Mutating an antibody against a cyanobacterial acetyltransferase

The target, an acetyltransferase from Cyanobacteriota or possibly one domain of it: MLLKEKESGDLIKILDVDALVNPTKNEVLGQNQAGEEEQDPEKFPKSKLVFPSGEVLPRCWTDKNYKTH

The starting antibody Fv: VH: QVQLVQSGAEVKKPGSSVKVSCKASGGTFSNTSYSWVRQAPGQGLEYLGYIYPGNGYTRYNQKFKGRVTITADKSTSTAYMELSSLRSEDTAVYYCARRQKIRGSSVALAYWGQGTMVTVSS VL: DVVMTQSPLSLPVTLGQPASISCRSSQSVVLPSGENMLYWFQQRPGQSPRRLIYKASNRDSGVPDRFSGSGSGTDFTLKISRVEAEDVGVYYCMQAYVLPLTFGQGTKLEIK

Here is the predicted structure of the unmutated complex.
Amino acid sequence: MLLKEKESGDLIKILDVDALVNPTKNEVLGQNQAGEEEQDPEKFPKSKLVFPSGEVLPRCWTDKNYKTH
Amino acid sequence: QVQLVQSGAEVKKPGSSVKVSCKASGGTFSNTSYSWVRQAPGQGLEYLGYIYPGNGYTRYNQKFKGRVTITADKSTSTAYMELSSLRSEDTAVYYCARRQKIRGSSVALAYWGQGTMVTVSS
Amino acid sequence: DVVMTQSPLSLPVTLGQPASISCRSSQSVVLPSGENMLYWFQQRPGQSPRRLIYKASNRDSGVPDRFSGSGSGTDFTLKISRVEAEDVGVYYCMQAYVLPLTFGQGTKLEIK
């Protein structure tokens, strides 16, 4: 799965999809896809990630209280 | 064959800055990342950060918070590392290193420069 | 940061005998893909580091087959089946699971 880092506009390959969709996790392990080269993995704050379209991540992925509200 | 040639040794005073160069040959400069690693005398290896010259993307080891700057000049195929506010504990050999693609996978620190000794003394 | 711990730190070996170096990480360095993001480097006296093994068990081109890497998760080993005089130097493990890249303290291999 590819997401986009807001500030750089770079595509990020998500390595840990379970952490991505878990609303109790604020960060996700990914790799910057600079050009055609994968960089070393790092933790990306979910608040700085969007879909490649620019759409924000679903609230059920980022808000642990989504279902209670 | 990839070759990384670094600038010569430097002697610096505390509080000053140093800029080390790493000239790459034998490959496409802008298609891979260049990392910087240092080694204090008699000590182990310490990662500083990297640059992808294709788009200028950088990441730094937070240990050096604001003191390290990594840049690249595509026209000369040269990566640079600048370390500011030098202290005596910054005395080390500074290496540049390059990634390598192996069967479509990019793997870290495959090719190393010869190292640049930076001595910080009053 | 992931802490990498090597043992032993000093390894005197008789020429022609095997050598074994252990590396442990403070957390798993296995990607969800199953890849072990563990690397081994050799630094001969007065030289730059040289990568020997990438992703735990893959020998780099030009590295003699007497070198082998194994292990997974948090526990990794570099083995030299028969030590030669040219193997003298310091060996480092490194994790590339998550930035910053971190190295073990090094293991100094000497011929006794």
């Amino acid at each position: 799965m590819l997401l986009k880092e807001k500030e750089s506009g770079d595509l990020i390959k998500i390595l840990d999809v379970d952490a991505l969709v878990n609303p109790t996790k604020n960060e996700v392990l990914g790799q910057n896809q600079a050009g055609e080269e994968e960089q070393d993995p790092e933790k990306f704050p979910k608040s700085k990630l969007v879909f490649p379209s620019g759409e924000v991540l679903p609230r059920c992925w980022t808000d642990k209280n989504y279902k209670t509200h | 064959q990839v070759q990384l040639v670094q600038s010569g040794a430097e002697v610096k005073k505390p509080g000053s800055s140093v800029k080390v160069s790493c000239k790459a040959s034998g490959g496409t400069f802008s298609n891979t990342s260049y990392s910087w690693v240092r080694q204090a005398p008699g000590q182990g290896l310490e990662y500083l950060g990297y640059i992808y010259p294709g788009n200028g993307y950088t990441r730094y080891n937070q240990k050096f918070k604001g003191r390290v700057t990594i840049t690249a000049d595509k026209s000369t195929s040269t990566a640079y590392m600048e370390l500011s506010s030098l202290r005596s504990e910054d005395t080390a050999v500074y290496y540049c290193a390059r990634r390598q693609k192996i069967r479509g996978s990019s793997v870290a620190l495959a090719y190393w420069g010869q190292g640049t000794m930076v001595t910080v003394s009053s | 940061d992931v802490v990498m711990t090597q043992s032993p730190l000093s390894l005197p070996v008789t020429l022609g005998q095997p050598a074994s170096i252990s590396c442990r990480s403070s957390q798993s360095v296995v990607l969800p893909s199953g890849e072990n993001m563990l690397y081994w480097f050799q630094q001969r006296p007065g030289q730059s580091p040289r990568r020997l093994i990438y992703k735990a068990s893959n020998r780099d081109s030009g590295v003699p087959d007497r070198f082998s890497g194994s292990g997974s998760g948090t526990d990794f080993t570099l083995k030299i089946s028969r030590v030669e005089a040219e193997d003298v130097g310091v060996y480092y493990c490194m994790q590339a699971y998550v930035l910053p890249l971190t190295f073990g303290q090094g293991t100094k291999l000497e011929i006794k």

The site centres on the target's acidic loop from E36 to P41. Neighbouring strands contribute E5, D10, L29, N32, A34 and E42, and another loop adds L15 and D16. None of these antibodies has been made or assayed, so all structures and binding effects are computed. Numbering is sequential along each chain and follows no antibody scheme. Each candidate is built on and compared with the template, the best design so far.

What happens with T to S at heavy-chain position 28, K to I at heavy-chain position 101, and V to T at light-chain position 98? T28 has no lasting target contact, K101 hydrogen-bonds to the backbone of target E36, and V98 rests against target L29 and E42.

Prediction: The effect is negative, and the template stays. S28 remains unengaged, I101 leans on target E37, and T98 only grazes the target. Removing a positive charge beside the acidic loop is a plausible cause.

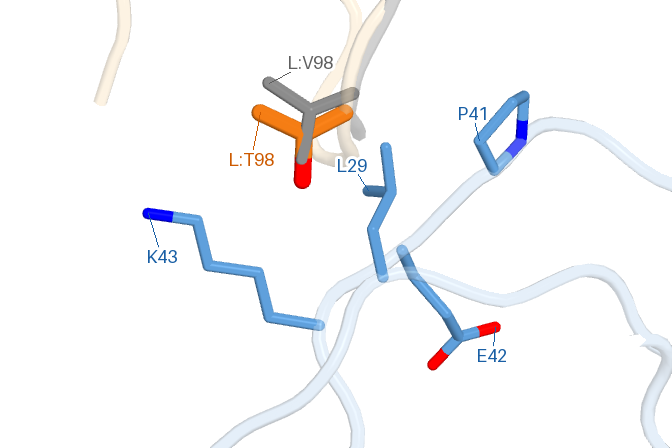
Light-chain V to T at position 98 near target L29, P41, E42 and K43, with the old side chain gray, the new one orange and target residues blue. Throughout, dashed lines are the polar contacts of just the one model drawn; the text counts only contacts that most of the models share.

How does a candidate fare with S to Y at heavy-chain position 33, plus light-chain P to Y at 32, A to L at 96 and V to N at 98? S33 hydrogen-bonds to target Q39, P32 meets target D16, A96 skims target D40 and P41, and V98 contacts target L29 and E42.

Prediction: Modelled binding is far weaker, and no reliable complex emerges. Three side chains grow considerably, so crowding may be responsible.

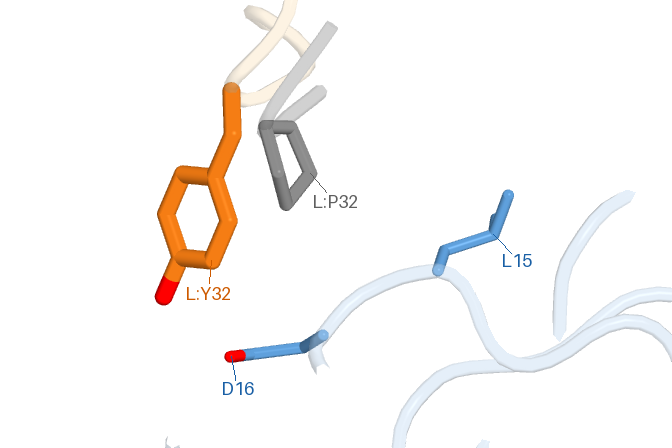
Light-chain P to Y at position 32, laid onto the template's pose beside target L15 and D16.

What follows from T to K at heavy-chain position 32 and Y to W at light-chain position 97? T32 hydrogen-bonds to target E37, and Y97 lies against target L29.

Prediction: The pair is predicted to be harmless but no improvement, so neither is kept. K32 forms a salt bridge with target E37, and W97 still covers target L29. Each seems to exchange one contact for a comparable one.

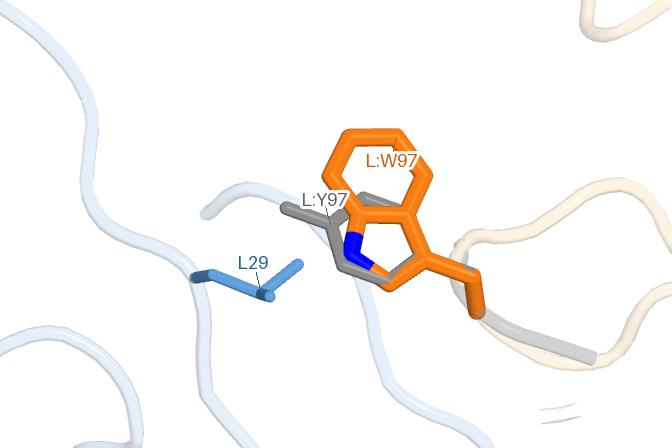
Light-chain Y to W at position 97 beside target L29.

What about heavy-chain T to H at position 32, Y to N at 50 and A to K at 108, with light-chain Y to K at 97? In that order, the old residues hydrogen-bond to target E37, press on target Q39, brush target D40 and cover target L29.

Prediction: The effect is strongly negative, with no dependable placement of the antibody. Losing two aromatic rings may remove too much packing surface.

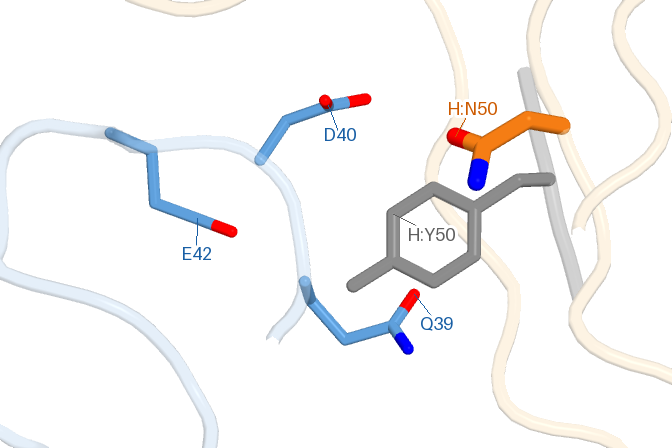
Heavy-chain Y to N at position 50 near target Q39, D40 and E42.

What do heavy-chain Y to I at position 52 and R to Y at 99 do? Y52 lies over target A34 and G35, while R99 rests on target Q39 and forms a salt bridge with target D40.

Prediction: Computed binding is much weaker, and the new contacts cannot be trusted. A neutral tyrosine cannot replace arginine's salt bridge, which probably contributes.

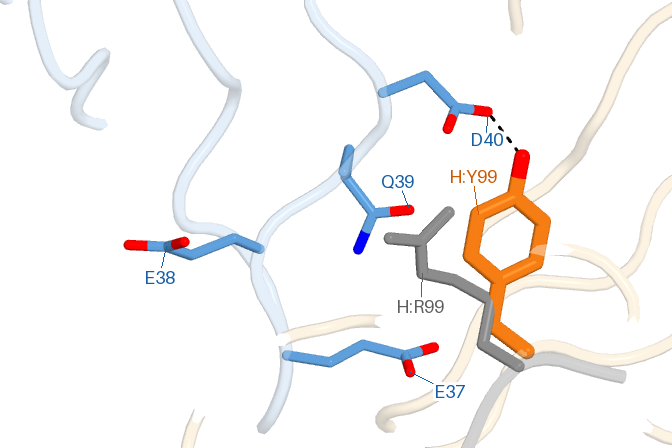
Heavy-chain R to Y at position 99 near target E37, E38, Q39 and D40.

What results from T to N at heavy-chain position 32, with light-chain Y to W at 97 and L to R at 99? T32 and Y97 contact target E37 and L29, respectively. L99 sits against target D40 and E42, and its backbone hydrogen-bonds to that of target P41.

Prediction: The set is predicted to be very harmful, leaving the pose uncertain. Since W97 is tolerated in an earlier candidate, suspicion falls mainly on losing the leucine, whose shape may matter more than a charge matching its acidic neighbours.

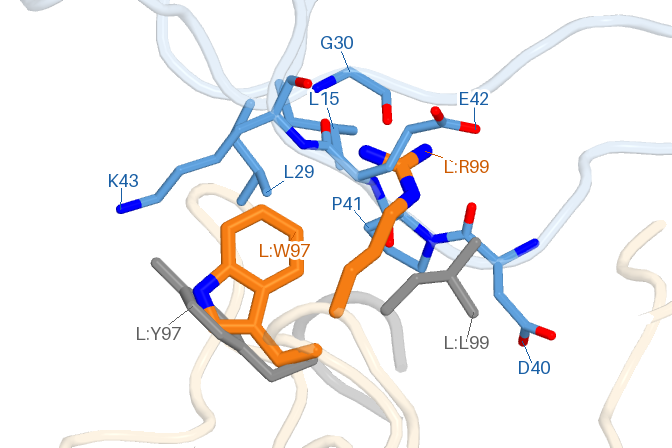
Light-chain L to R at position 99 and Y to W at 97, laid onto the template's pose near target L29, D40, P41 and E42.

How do heavy-chain Y to T at position 52, N to F at 55 and R to H at 99 compare with the template? Y52 covers target A34 and G35, N55 hydrogen-bonds to target D10, and R99 engages target Q39 and D40.

Prediction: Modelled binding is weaker. T52 hydrogen-bonds to target Q39, F55 takes over target A34 and G35, and H99 hydrogen-bonds to target D40. Elsewhere, heavy-chain R59 loses its salt bridge with target E5, and heavy-chain T32 and S106 release target E37. The new contacts apparently cannot repay these losses, with histidine mostly uncharged.

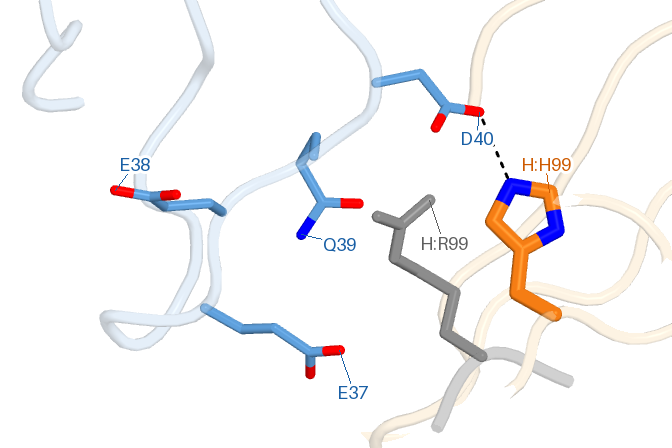
Heavy-chain R to H at position 99 near target E37, E38, Q39 and D40.

What if the heavy chain takes N to K at position 55, Y to R at 57 and R to S at 99? N55 bonds to target D10, Y57 leans on target N32 and hydrogen-bonds to target E42, and R99 holds target Q39 and D40.

Prediction: The net effect is negative. K55 forms a salt bridge with target D10, as R57 does with target E5, D10 and E42, but S99 makes no lasting contact. Heavy-chain T32, Y50 and Y52 also lose contacts. New charges elsewhere seem unable to compensate for a looser hold on the acidic loop.

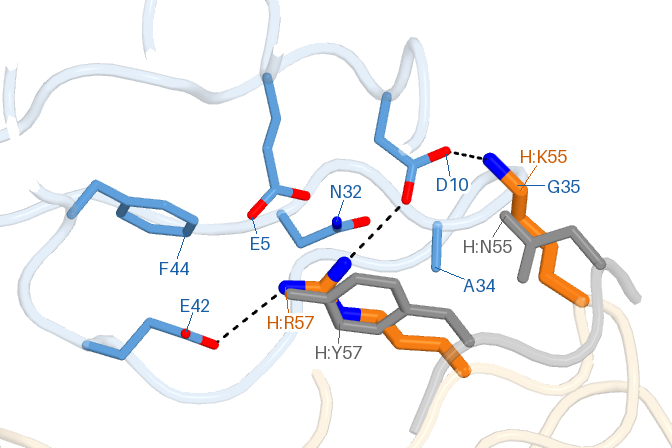
Heavy-chain Y to R at position 57 and N to K at 55 near target E5, D10, N32 and E42.

What comes of heavy-chain Y to E at position 50 and R to Y at 99? Both old residues touch target Q39, and R99 also pairs with target D40.

Prediction: Expected binding is far weaker, without a credible pose. Adding a negative charge while removing a positive one probably suits this acidic surface poorly.

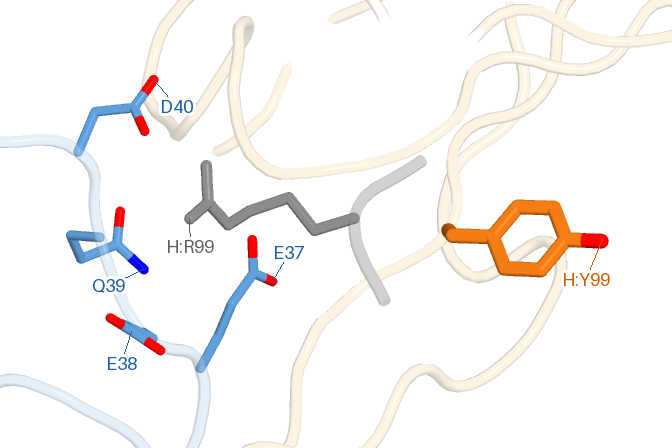
Heavy-chain R to Y at position 99 beside target E37 through D40.

What is the effect of light-chain L to I at position 31 and V to Q at 98? L31 lightly touches target L15, L29 and P41, and V98 rests against target L29 and E42.

Prediction: The effect is about neutral, and the template stays. Both new side chains only skim the target. Heavy-chain S33 and Y52 gain hydrogen bonds, and heavy-chain Y57 switches its bond from target E42 to E5. These shifts may offset the looser packing.

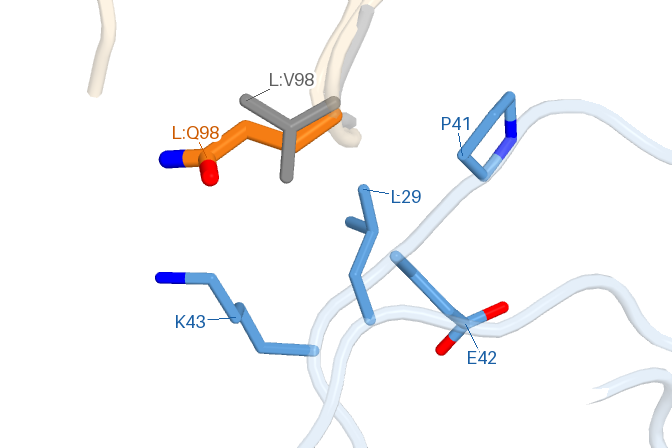
Light-chain V to Q at position 98 near target L29, P41, E42 and K43.

What happens with S to I at heavy-chain position 106, plus light-chain Y to P at 97 and L to H at 99? S106 meets target E37, Y97 meets target L29, and L99 lies along target D40, P41 and E42.

Prediction: The mutations are predicted to be very harmful, and the complex is poorly defined. Proline may distort the third light-chain binding loop, which again loses its leucine.

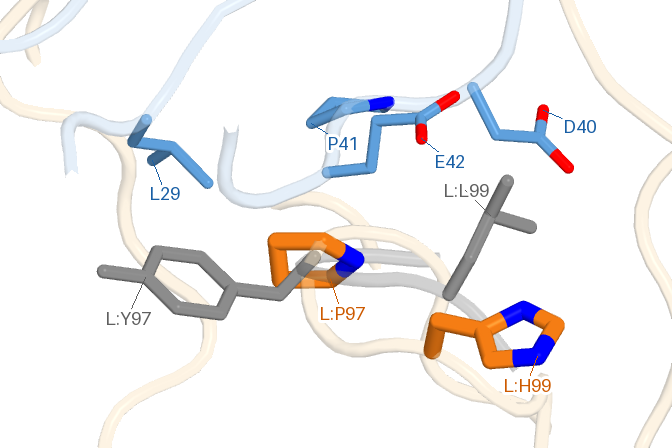
Light-chain L to H at position 99 and Y to P at 97 near target L29, D40, P41 and E42.

How about heavy-chain Y to R at position 57, K to Y at 101 and R to G at 103, with light-chain V to T at 98? Y57 contacts target N32 and E42, K101 bonds to the backbone of target E36, R103 has no regular partner, and V98 touches target L29 and E42.

Prediction: Computed binding is weaker. R57 forms salt bridges with target E5 and D10, but Y101 and T98 make only glancing contact, and G103 makes none that lasts. Stripping two positive charges from the third heavy-chain loop may outweigh the new bridges.

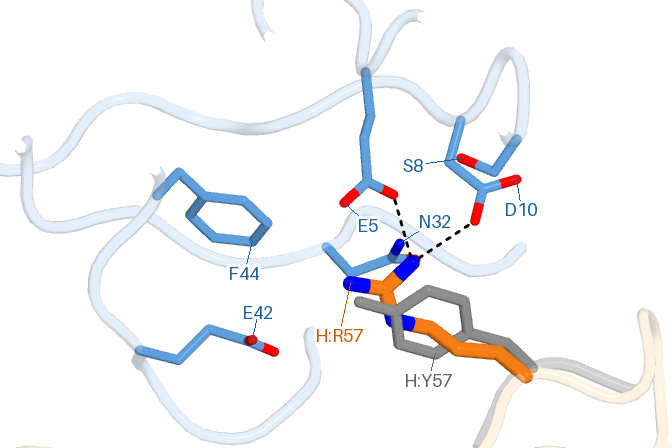
Heavy-chain Y to R at position 57 near target E5, D10, N32 and E42.

What do heavy-chain T to I at position 32, Y to R at 57 and A to D at 108 do? T32 hydrogen-bonds to target E37, Y57 contacts target N32 and E42, and A108 brushes target D40.

Prediction: Modelled binding is stronger, and this candidate becomes the template. R57 bridges target E5, D10 and E42 while resting on target N32. I32 only grazes target E37, and D108 puts a like charge beside target D40. The arginine is the likeliest source of the gain, now with heavy-chain R99 and K101 both intact, though it is not isolated.

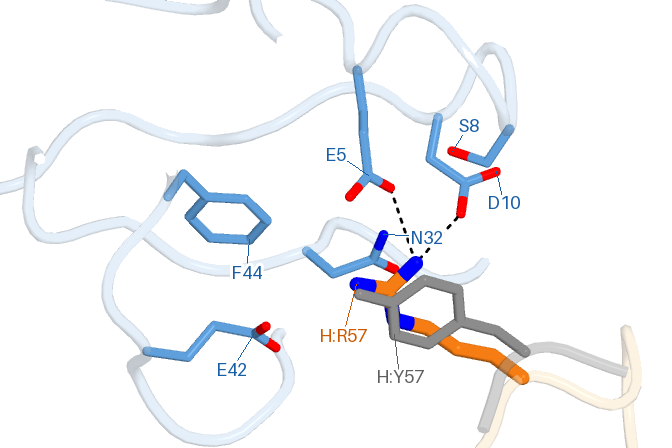
Heavy-chain Y to R at position 57 among target E5, S8, D10, N32, E42 and F44.

What follows from heavy-chain S to Y at position 33 and R to N at 99, with light-chain V to M at 98? In this template, S33 hydrogen-bonds to target E37 and Q39. R99 forms salt bridges with target E37 and D40 and bonds to the backbone of target E38. V98 still meets target L29 and E42.

Prediction: The effect is strongly negative, and no trustworthy arrangement emerges. Added bulk at 33 and lost charge at 99 probably disrupt the polar network around the acidic loop.

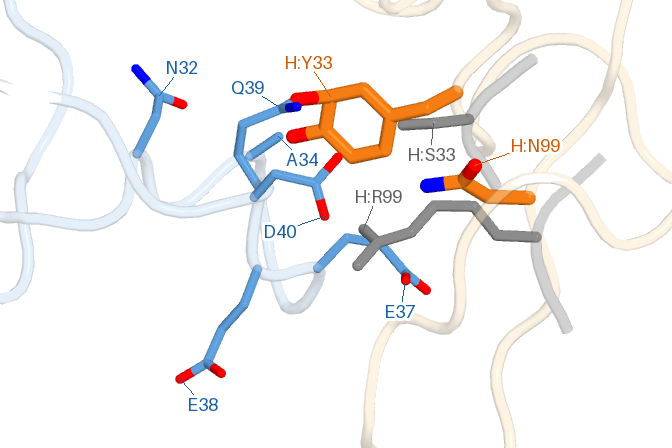
Heavy-chain S to Y at position 33 and R to N at 99 near target E37, E38, Q39 and D40.

What about heavy-chain I to T at position 32 and K to Y at 101, with light-chain N to Q at 36? I32 grazes target E37, K101 skims target E36 and E37, and N36 has no lasting contact.

Prediction: The set is predicted to be harmful and is dropped. T32 hydrogen-bonds to target E37, but heavy-chain S33 and Y52 each lose a contact with that glutamate. Neither Y101 nor Q36 engages the target. The lysine's charge may matter even at a distance.

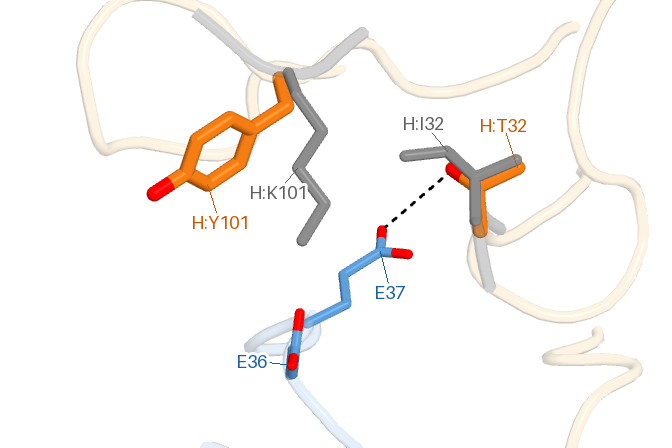
Heavy-chain K to Y at position 101 and I to T at 32 near target E36 and E37.

How does a candidate fare with heavy-chain Y to T at position 34, Y to H at 52 and D to A at 108, plus light-chain M to R at 37? Y34 and M37 lack regular target contacts. Y52 touches target A34 and E37, bonding to the former's backbone, and D108 sits near target D40.

Prediction: The effect is positive, and all four mutations enter the template. R37 forms a salt bridge with target D40, which A108 merely brushes. H52 preserves the tyrosine's contacts, and T34 stays unengaged. Replacing repulsion with attraction at target D40 is the likely explanation.

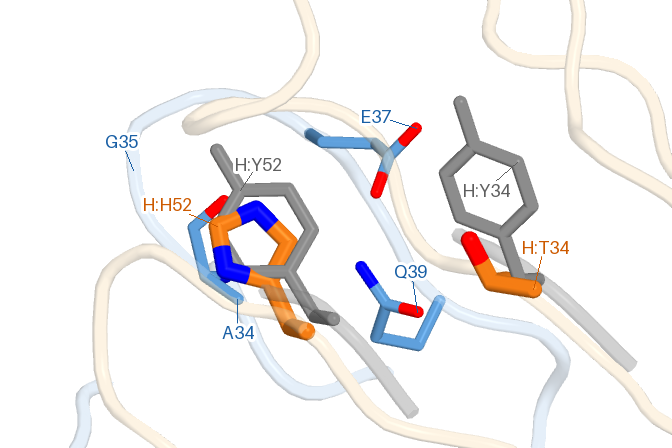
Heavy-chain Y to H at position 52 and Y to T at 34 near target A34, G35, E37 and Q39.

What results from I to T at heavy-chain position 32 and V to L at light-chain position 30? I32 now rests against target E37, while V30 has no lasting target contact.

Prediction: The pair is predicted to be helpful and is kept. T32 also rests against target E37, and L30 stays unengaged. Heavy-chain N55 gains a hydrogen bond to target N32, while heavy-chain H52 loses its bond to target A34. These contacts do not clearly explain the gain.

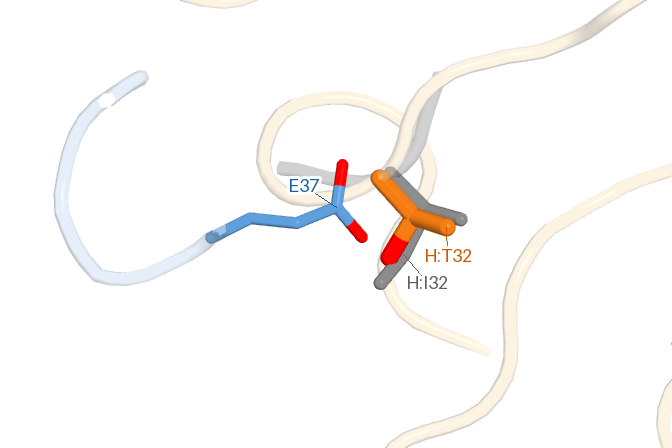
Heavy-chain I to T at position 32 beside target E37.

This candidate is the best overall, with predicted binding far stronger than at the start. It differs from the starting antibody by heavy-chain T34, H52 and R57 and light-chain L30 and R37.

Its sequence: VH: QVQLVQSGAEVKKPGSSVKVSCKASGGTFSNTSTSWVRQAPGQGLEYLGYIHPGNGRTRYNQKFKGRVTITADKSTSTAYMELSSLRSEDTAVYYCARRQKIRGSSVALAYWGQGTMVTVSS VL: DVVMTQSPLSLPVTLGQPASISCRSSQSVLLPSGENRLYWFQQRPGQSPRRLIYKASNRDSGVPDRFSGSGSGTDFTLKISRVEAEDVGVYYCMQAYVLPLTFGQGTKLEIK

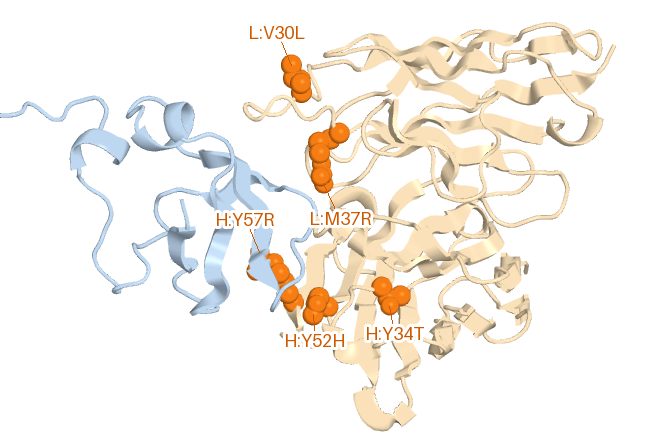
The whole final complex, with the target pale blue, the antibody pale orange and side chains that differ from the start as orange spheres.

The predictions favor well-placed positive charge: heavy-chain R57 and R59 facing the target's E5, D10 and E42 cluster, and heavy-chain R99 and light-chain R37 facing target D40. Around target E37 and Q39, they favor small polar residues at heavy-chain positions 33 and 106 and rings at 50 and 52, while heavy-chain position 32 accepts some variety. In the light chain, they favor leucine at 99 along target D40 to E42, an aromatic at 97 against target L29, and nonpolar support from positions 31, 32 and 101.

They disfavor acids beside the acidic loop, bulk at heavy-chain position 33, loss of heavy-chain R99 or K101, and replacement of light-chain L99, even by arginine. Because every candidate combines mutations, each of these preferences is an inference from the overall pattern.